# Editing a minibinder against a DUF6988 family protein

The target is a DUF6988 family protein from Acidobacteriaceae, or possibly one domain of it: MQSVKPILGKHGFPADGRTLTVIGFISWLIEHHESILLLVMHDMVGSASALLRPVVEGSYRALWVNLPATDAEVKKFNERDEIDLRFGEIAAVLDTTYGMEGFFQKLKDRTWKHLNSYTHGGMQQIGRRFVKNEVANNYSEAEIYEMTTTATTIILLTVSFFLKRHGHMDSGDEIQSRLETYGANGDGKKAEAQPEAGG

The starting binder is an 85-residue miniprotein: KKEEIKRAIFSFLLSDSDEGEEEFEKALKEIEKEDEELAEAIKKAYKQKKKAKKKEGSGFFSSSFFTLQTLIAILFFALLNWISR

Folding the sequences together gives this model.
Amino acid sequence: MQSVKPILGKHGFPADGRTLTVIGFISWLIEHHESILLLVMHDMVGSASALLRPVVEGSYRALWVNLPATDAEVKKFNERDEIDLRFGEIAAVLDTTYGMEGFFQKLKDRTWKHLNSYTHGGMQQIGRRFVKNEVANNYSEAEIYEMTTTATTIILLTVSFFLKRHGHMDSGDEIQSRLETYGANGDGKKAEAQPEAGG
Amino acid sequence: KKEEIKRAIFSFLLSDSDEGEEEFEKALKEIEKEDEELAEAIKKAYKQKKKAKKKEGSGFFSSSFFTLQTLIAILFFALLNWISR
């Protein structure tokens, strides 16, 4: 997946506390996304999977700061590192705020148990250390794809909503194009193409 | 009216049931009149919803679930663009 940094770099943004906080989250999320991809490239899938929860939770928090949080709530977060809402409550606020019709709640409900297990050394991590009674990684290609797809999708969604809050619709279209390309790669690509005009 | 069409599409695709399928089909037909490519993308998500429904309870790494979530995110942006026209 190509970096979103060039798209973000096309624009200037206000230097208010809310905007700077979301930029900080996005910078942090981009680093973690790159880390997940790097870890997968080096067959360190257990470590990559442990980064999923920070990415999902951080994306939800970034989106909460981006629009629905009041100025007082943003100030409290900046000064105290406190958000008075539970993760499920944040998910509900995001669905209302961004008009996603339950997407954030559904994703949270379907994933949170497994994300906790990956991060905290649960059986989703420990059970993956064995193949045929030997210590080895036991992650399928489909599982690796789903892991990277989740991280990529939620980060791009976060960046897109941030750009839209600031009126950058053409850059939002670029994000959409990257999601479409990424989704198409799930079917694989033929190494063979139709013969070129070599005849 | 376009906001209502968006709601009908997303409400059905995110639902675990067939509730709203009639409203979804009407909404898809309205979109098909204006944008065949968008309509085809929505039909792909509908097919993935059927696959995900068959695999309900498969857990985090069901490929049908995450494929559907990716398609829904793509459709969200495409529908926002369609609304702005």
């Amino acid at each position: 997946m190509q970096s979103v940094k060039p798209i973000l770099g096309k624009h200037g943004f206000p230097a208010d506390g809310r905007t700077l906080t979301v930029i900080g989250f996005i910078s942090w999320l981009i680093e973690h996304h790159e880390s997940i991809l790097l870890l997968v490239m080096h067959d360190m899938v257990g470590s990559a999977s442990a980064l999923l929860r920070p990415v999902v939770e951080g994306s939800y928090r970034a989106l909460w700061v981006n629009l629905p949080a009041t100025d007082a709530e943003v100030k409290k977060f900046n000064e105290r590192d406190e958000i008075d809402l539970r993760f499920g409550e944040i998910a509900a606020v995001l669905d209302t705020t961004y008009g996603m019709e339950g997407f954030f709640q559904k994703l949270k409900d379907r994933t949170w148990k497994h994300l906790n297990s990956y991060t905290h050394g649960g059986m989703q991590q420990i059970g993956r250390r064995f193949v045929k009674n030997e210590v080895a990684n036991n992650y399928s290609e489909a599982e690796i794809y789903e892991m990277t797809t989740t991280a990529t999708t939620i980060i791009l969604l976060t960046v897109s909503f941030f750009l839209k809050r600031h009126g950058h619709m053409d850059s939002g279209d670029e994000i959409q194009s990257r999601l479409e390309t990424y989704g198409a790669n799930g079917d694989g690509k033929k190494a063979e193409a139709q013969p070129e005009a070599g005849g | 009216k376009k906001e209502e069409i968006k709601r009908a599409i997303f409400s059905f695709l995110l639902s675990d049931s067939d509730e709203g399928e009639e409203e979804f089909e009407k909404a898809l037909k309205e979109i098909e009149k204006e944008d065949e490519e968008l309509a085809e993308a929505i039909k792909k998500a509908y097919k993935q919803k059927k696959k995900a429904k068959k695999k309900e309870g498969s857990g985090f790494f069901s490929s049908s679930f995450f494929t559907l979530q990716t398609l829904i995110a793509i459709l969200f942006f495409a529908l926002l663009n369609w609304i702005s026209r």

The site is mostly helical. Binder helix 4 lies along a largely nonpolar surface that includes target Phe103, Leu157, Phe161 and Leu179. The loop before it reaches target His114, Tyr118 and Glu146, while binder helix 1 meets the target loop around Glu101.

All structures and effects on binding here are estimates from a structure prediction model, not measurements. Each step edits the best design so far, called the reference, and is compared with it.

## Step 1: Ser11Asp and Phe76Glu

Binder Ser11, in helix 1, grazes target Glu101, and Phe76, in helix 4, rests against target Met100 and Phe161. Both become acidic.

Predicted binding is reduced, and the starting design remains the reference. The model finds no reliable placement for the variant. Asp11 could repel target Glu101, and Glu76 would bring a charge to a nonpolar patch, so either may be responsible.

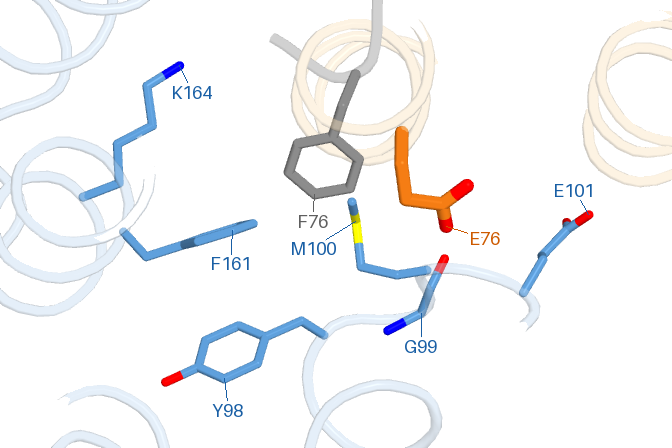
Phe76Glu near target Met100 and Phe161, with the old side chain in gray, the new one in orange and target residues in blue. These views use one predicted model apiece and draw its polar contacts as dashes; the discussion ignores those that don't recur across predictions.

## Step 2: Leu14Tyr and Phe61Tyr

Binder Leu14, in helix 1, lies against target Glu101, Gly102 and Phe103. Phe61, in the loop, touches target Tyr118, Glu143, Glu146 and Met147.

The variant is a poorer predicted binder and is set aside. Its position on the target is uncertain. Tyrosine may be too bulky at 14, or its hydroxyl may lack a partner at 61.

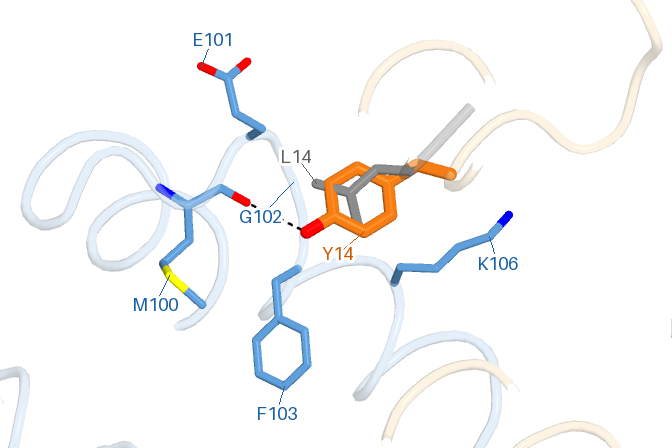
Leu14Tyr beside target Glu101, Gly102 and Phe103.

## Step 3: Phe66Pro

Binder Phe66, near the start of helix 4, packs against target Thr111, Glu146 and Thr150.

This edit is predicted to improve binding and enters the reference. Pro66 touches target Tyr145 and Glu146, while binder Phe61 loses contact with that glutamate and Ser62 and Ser63 lose their backbone hydrogen bonds to it. The contacts do not explain the gain. Proline is often tolerated in a helix's first turn, and the large ring may have fitted this polar spot poorly.

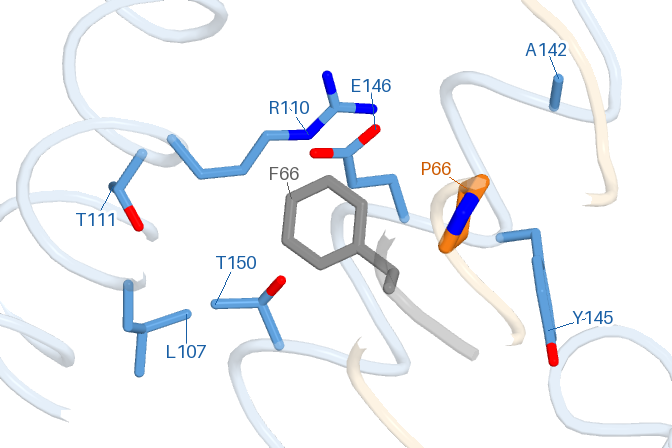
Phe66Pro among target Thr111, Tyr145, Glu146 and Thr150.

## Step 4: Phe65Asp, Phe76Tyr, Phe77His and Leu80Ile

All four edits fall in binder helix 4. Phe65 leans on target Arg110, Phe76 on Gly99, Met100 and Phe161, and Phe77 on Leu157, Ser160, Gln176 and Leu179. Leu80 has no lasting contact.

By the model, the variant is far less likely to bind, so the reference stands. No dependable complex emerges. Making three contacting phenylalanines more polar probably costs hydrophobic packing, although the edits cannot be judged separately.

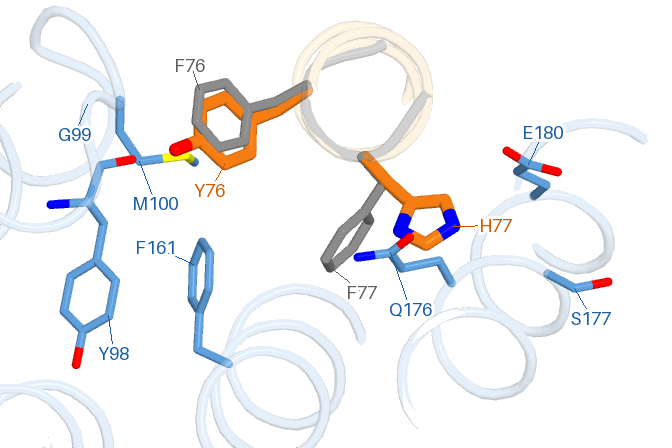
Phe77His and Phe76Tyr, overlaid on the reference pose, near target Met100, Phe161 and Gln176.

## Step 5: Arg7Asn

Binder Arg7, in helix 1, packs against target Glu101 and forms a salt bridge with it.

The edit is predicted to impair binding and is not kept. The model cannot place the variant with confidence. Asparagine is short and neutral, so it probably supplies neither the reach nor the charge that suits this glutamate.

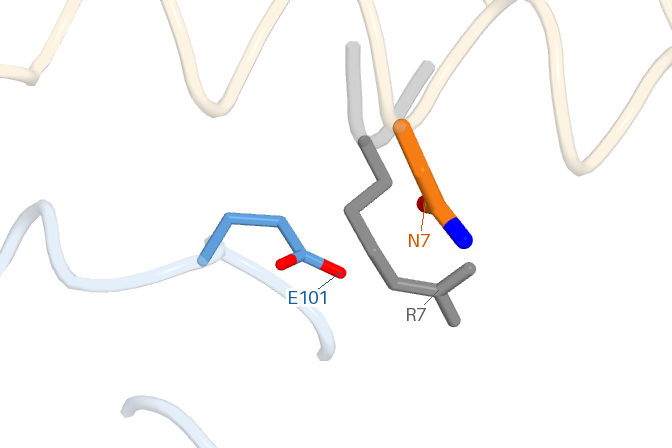
Arg7Asn next to target Glu101.

## Step 6: Phe10Lys, Phe61Ser and Phe76Tyr

Binder Phe10, in helix 1, touches target Glu101. Phe61 now sits against target His114 and Glu143, and Phe76 against Gly99, Met100 and Phe161.

Predicted binding is greatly reduced, and the reference is unchanged. There is no trustworthy pose to inspect, but losing the rings at 10 and 61 would plausibly weaken two separate patches. Tyr76 also appears in step 4, though neither step isolates it.

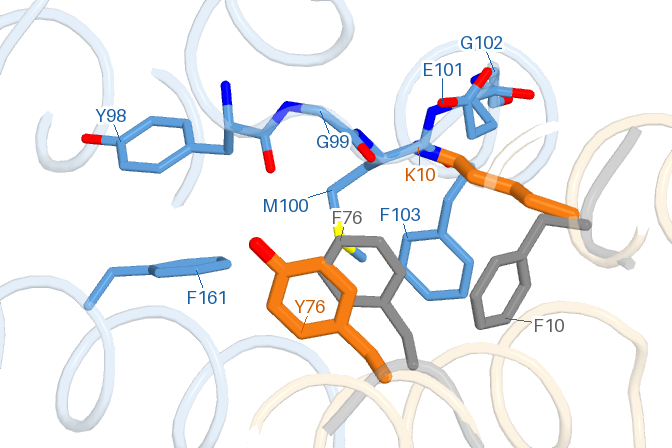
Phe76Tyr and Phe10Lys, overlaid on the reference pose, near target Met100, Glu101 and Phe161.

## Step 7: Ser11Arg and Gln69Met

Binder Ser11 makes no steady contact in the reference. Gln69, in helix 4, only brushes target Phe103, Leu107 and Thr150.

The variant is predicted to bind much more tightly and becomes the reference. Arg11 forms a salt bridge with target Glu101, and Met69 packs against target Phe103, Lys106 and Leu107. Binder Leu14 gains a backbone hydrogen bond to target Lys106, while Phe60 and Phe61 reach target Arg110 and Leu52, respectively. Both edits plausibly help, one by complementing a charge and the other by fitting a flexible nonpolar chain to a hydrophobic surface.

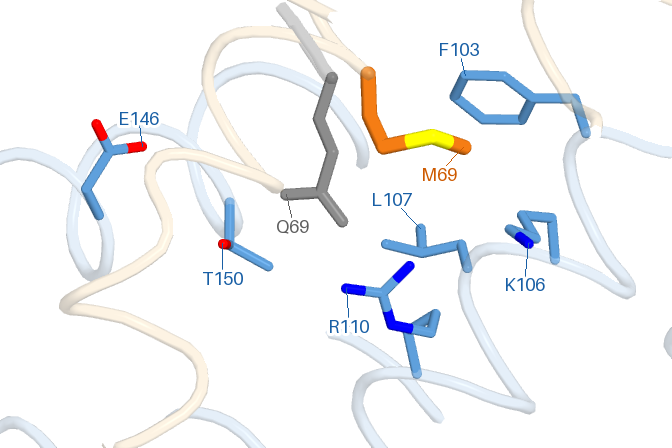
Gln69Met beside target Phe103, Lys106 and Leu107.

## Step 8: Arg7Lys

Binder Arg7 still packs against target Glu101, but the salt bridge now comes from Arg11.

Predicted binding is essentially unchanged, and the reference keeps arginine. Lys7 makes the same contact. Unlike asparagine, lysine is long and positive, which may be all this position requires.

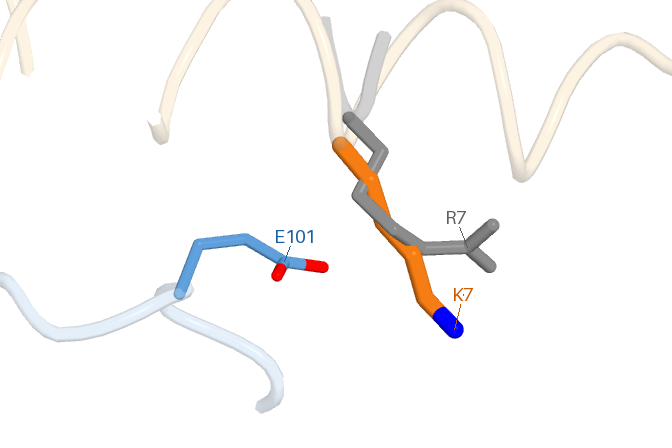
Arg7Lys next to target Glu101.

## Step 9: Arg7Met and Phe76Lys

These edits remove the charge from binder position 7, beside target Glu101, and add one at 76, where phenylalanine touches target Gly99, Met100 and Phe161.

The result is a much poorer predicted binder and is discarded. The model settles on no convincing arrangement. Met7 gives up attraction to the glutamate, and Lys76, like Glu76 earlier, may be costly against nonpolar neighbors.

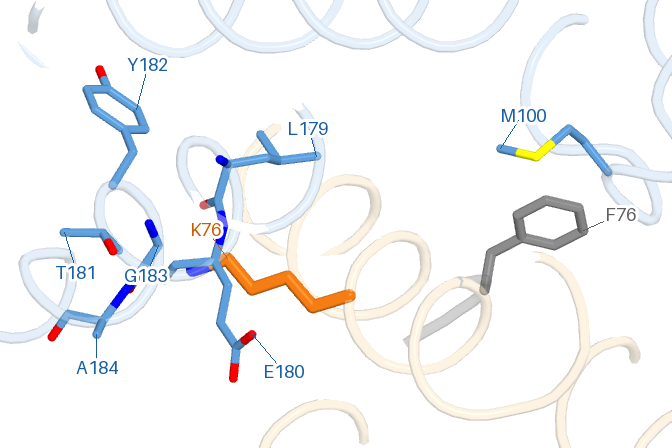
Phe76Lys, overlaid on the reference pose, with target Met100, Leu179 and Tyr182.

## Step 10: Ala73Asp

Binder Ala73, midway along helix 4, packs against target Phe103 and Leu157.

This single edit is predicted to impair binding severely, and alanine stays. No reliable pose results. A carboxylate between these hydrophobic side chains would probably shed its water without finding a partner, and its extra bulk could push the helix away.

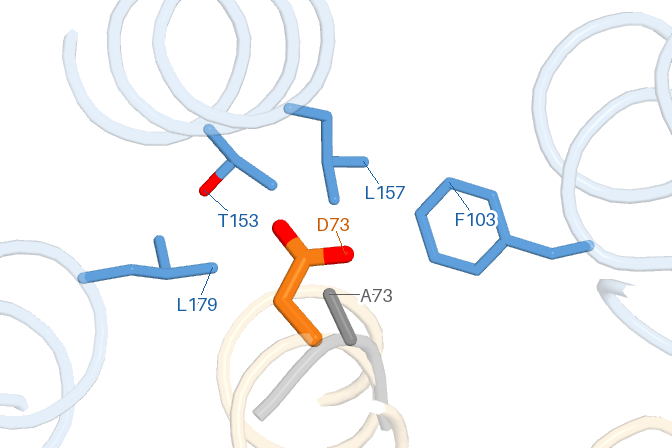
Ala73Asp, overlaid on the reference pose, near target Phe103 and Leu157.

## Step 11: Ser63Pro, Pro66Arg, Phe76His and Asn81Lys

Along binder helix 4, Ser63 grazes target Arg110, Pro66 touches target Glu146, and Phe76 meets target Gly99, Met100 and Phe161. Asn81 has no steady partner.

Predicted binding is improved, and all four edits pass into the reference. Pro63 packs against target Glu146. Arg66 forms a salt bridge with that glutamate, touches target Thr149 and hydrogen-bonds to the backbone of target Tyr182. His76 stays against target Met100 and Phe161, and Lys81 pairs with target Asp173.

Elsewhere, binder Phe10 reaches target Met100, and Phe60 leaves target Arg110 to take over Leu52 and Tyr118 from Phe61. The new charge pairs are a plausible source of the gain, but no edit is isolated. Histidine may be tolerated at 76 because it is compact, flat and usually neutral.

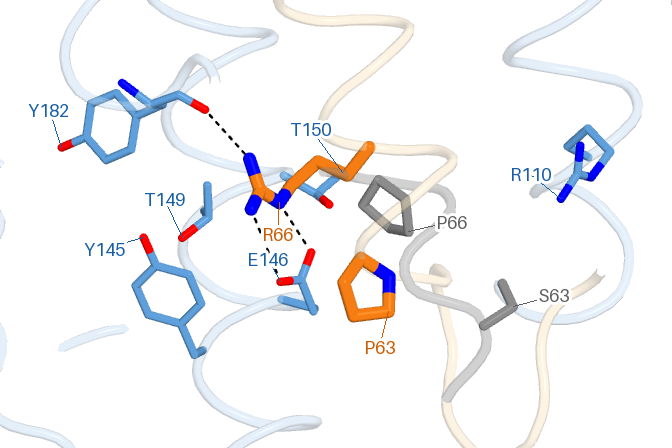
Pro66Arg and Ser63Pro near target Glu146, Thr149 and Tyr182.

## Step 12: Leu14His, Lys55Asn and Ile74Leu

Binder Leu14 packs against target Gly102, Phe103 and Lys106, with a backbone hydrogen bond to the last. Lys55, in helix 3, has no steady contact, and Ile74, in helix 4, touches target Leu179 and Glu180.

The variant is predicted to bind far more weakly and is dropped. His14 keeps the existing hydrogen bond and adds others to the backbone of target Met100 and Phe103. Leu74 adds target Gln176 to its neighbors, and Asn55 makes no lasting contact. Binder Phe10 loses target Met100, and contacts shift around target Tyr182 and Gly183. These changes do not readily explain so large a loss, though a polar ring may suit position 14 less well than leucine.

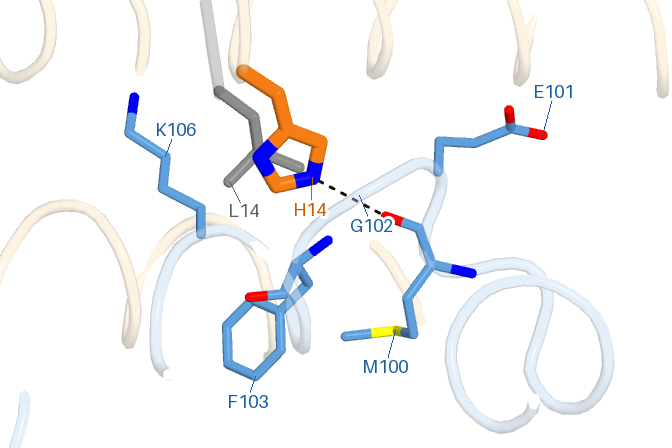
Leu14His beside target Met100, Phe103 and Lys106.

## Step 13: Phe60Trp, Thr67Ile, Ile72Tyr and Leu80Ala

Binder Phe60, in the loop, sits among target Leu52, His114, Leu115 and Tyr118. In helix 4, Ile72 packs against target Phe103, Thr67 skims target Gly183 and Ala184, and Leu80 brushes target Lys164.

The model makes binding much less likely, so none of these edits is retained. The variant cannot be positioned reliably. Larger rings at 60 and 72 may crowd places that are already filled, although the other edits could contribute.

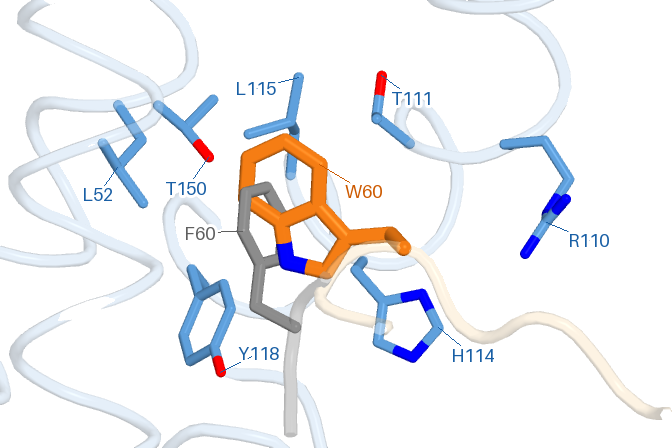
Phe60Trp, overlaid on the reference pose, among target Leu52, His114, Leu115 and Tyr118.

## Step 14: Arg66Gln and Ile74Glu

Binder Arg66 engages target Glu146, Thr149 and the backbone of Tyr182. Ile74 rests on target Leu179 and Glu180.

Predicted binding is sharply reduced, and the reference holds. Gln66 hydrogen-bonds to target Glu146 and Thr150, but the salt bridge is gone. Glu74 loses target Leu179 and lies against the like-charged Glu180, while binder Phe60 loses target Leu52 and Tyr118. Since uncharged proline served at 66 earlier, the acid at 74 may account for much of the loss, but the pair is not separated.

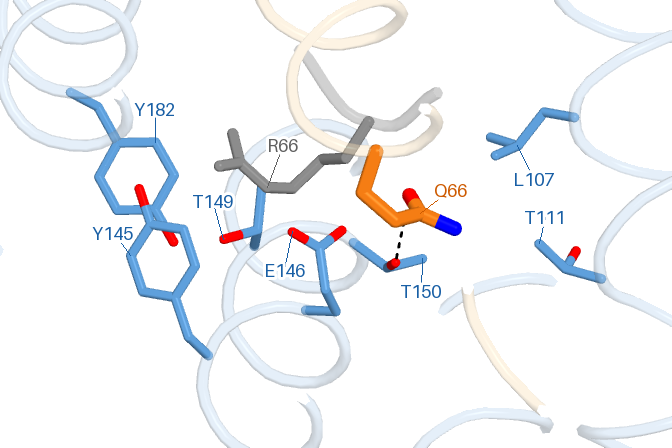
Arg66Gln near target Glu146, Thr150 and Tyr182.

## Step 15: Phe61Glu

In this reference, binder Phe61 packs against target Thr111 and Thr150.

The variant is a far poorer predicted binder, so phenylalanine remains. Glu61 forms a salt bridge with target Arg128 but also approaches the like charge of target Glu143. Binder Arg11 loses its salt bridge, and Arg66 its contacts with target Thr149 and Tyr182. The new ion pair apparently cannot repay the lost packing and added repulsion, consistent with the earlier variants carrying tyrosine or serine here.

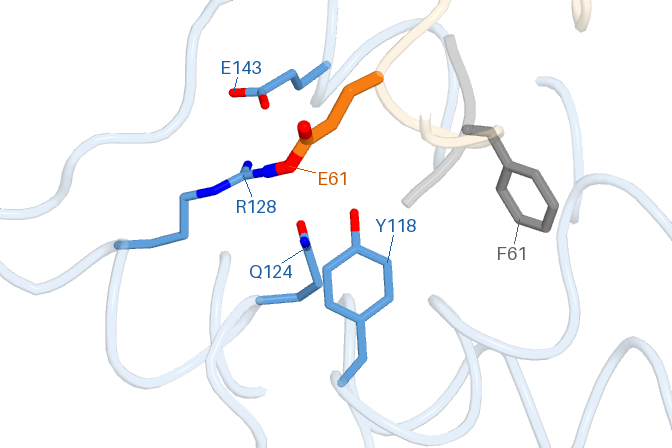
Phe61Glu, with the reference binder overlaid on the new pose, near target Tyr118, Arg128 and Glu143.

## Step 16: Glu21Leu, Ala41Leu and Lys55Asp

Binder Glu21 lies in helix 2, and Ala41 and Lys55 in helix 3. None touches the target steadily.

Together the edits are predicted to improve binding, and the variant becomes the reference. The new residues make no steady target contacts either, although binder Phe61 now packs against target Glu146. The contacts leave the gain largely unexplained. Leucine could stabilize the binder's own helices, or the altered charges could act at a distance.

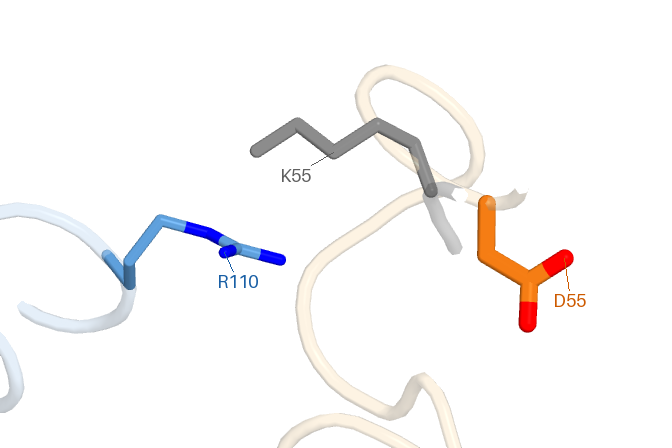
Lys55Asp shown with target Arg110.

## What this target wants from a binder

The best design overall comes from step 16: KKEEIKRAIFRFLLSDSDEGLEEFEKALKEIEKEDEELAELIKKAYKQKKKAKKDEGSGFFSPSFRTLMTLIAILHFALLKWISR

It carries Ser11Arg, Glu21Leu, Ala41Leu, Lys55Asp, Ser63Pro, Phe66Arg, Gln69Met, Phe76His and Asn81Lys. It is a much better predicted binder than the starting design, and the model is confident of its interface.

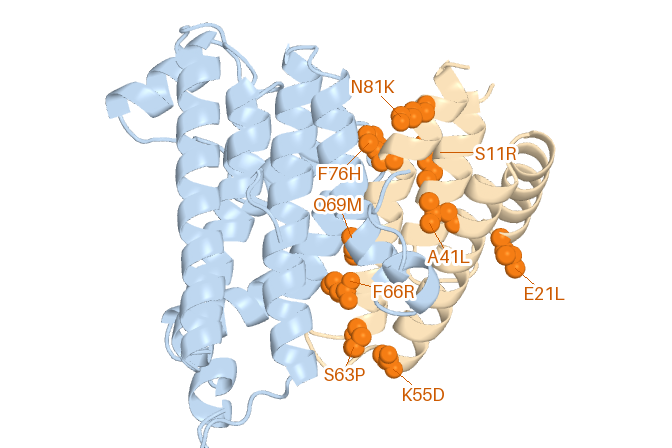
The final complex, with the target in pale blue, the binder in pale orange and the side chains that differ from the start as orange spheres.

The predictions favor a mostly hydrophobic face on binder helix 4. Met69, Ile72 and a small Ala73 cover target Phe103, Ile74 meets target Leu179, and Phe77 lies against target Leu157 and Phe161. Position 76 accepts phenylalanine or histidine beside target Met100. Outside this helix, the favored designs keep Phe10 and Leu14 against the target loop around Glu101, and Phe60 and Phe61 near target Tyr118.

Around this packing, the predictions favor long, positive side chains facing the target's acids: arginine or lysine at 7 and arginine at 11 for Glu101, Arg66 for Glu146, and Lys81 for Asp173. Binder Asp16 supplies the opposite pairing with target Lys106.

The clearest things to avoid, each tested alone, are an acid at binder position 61 or 73 and a short, neutral asparagine at 7. Combined edits also argue, less firmly, against acids at 11 and 74, charges or tyrosine at 76, and larger rings at 14, 60 and 72. In these predictions, an added hydrogen bond or salt bridge is no assurance of a gain when it replaces a well-fitted nonpolar side chain.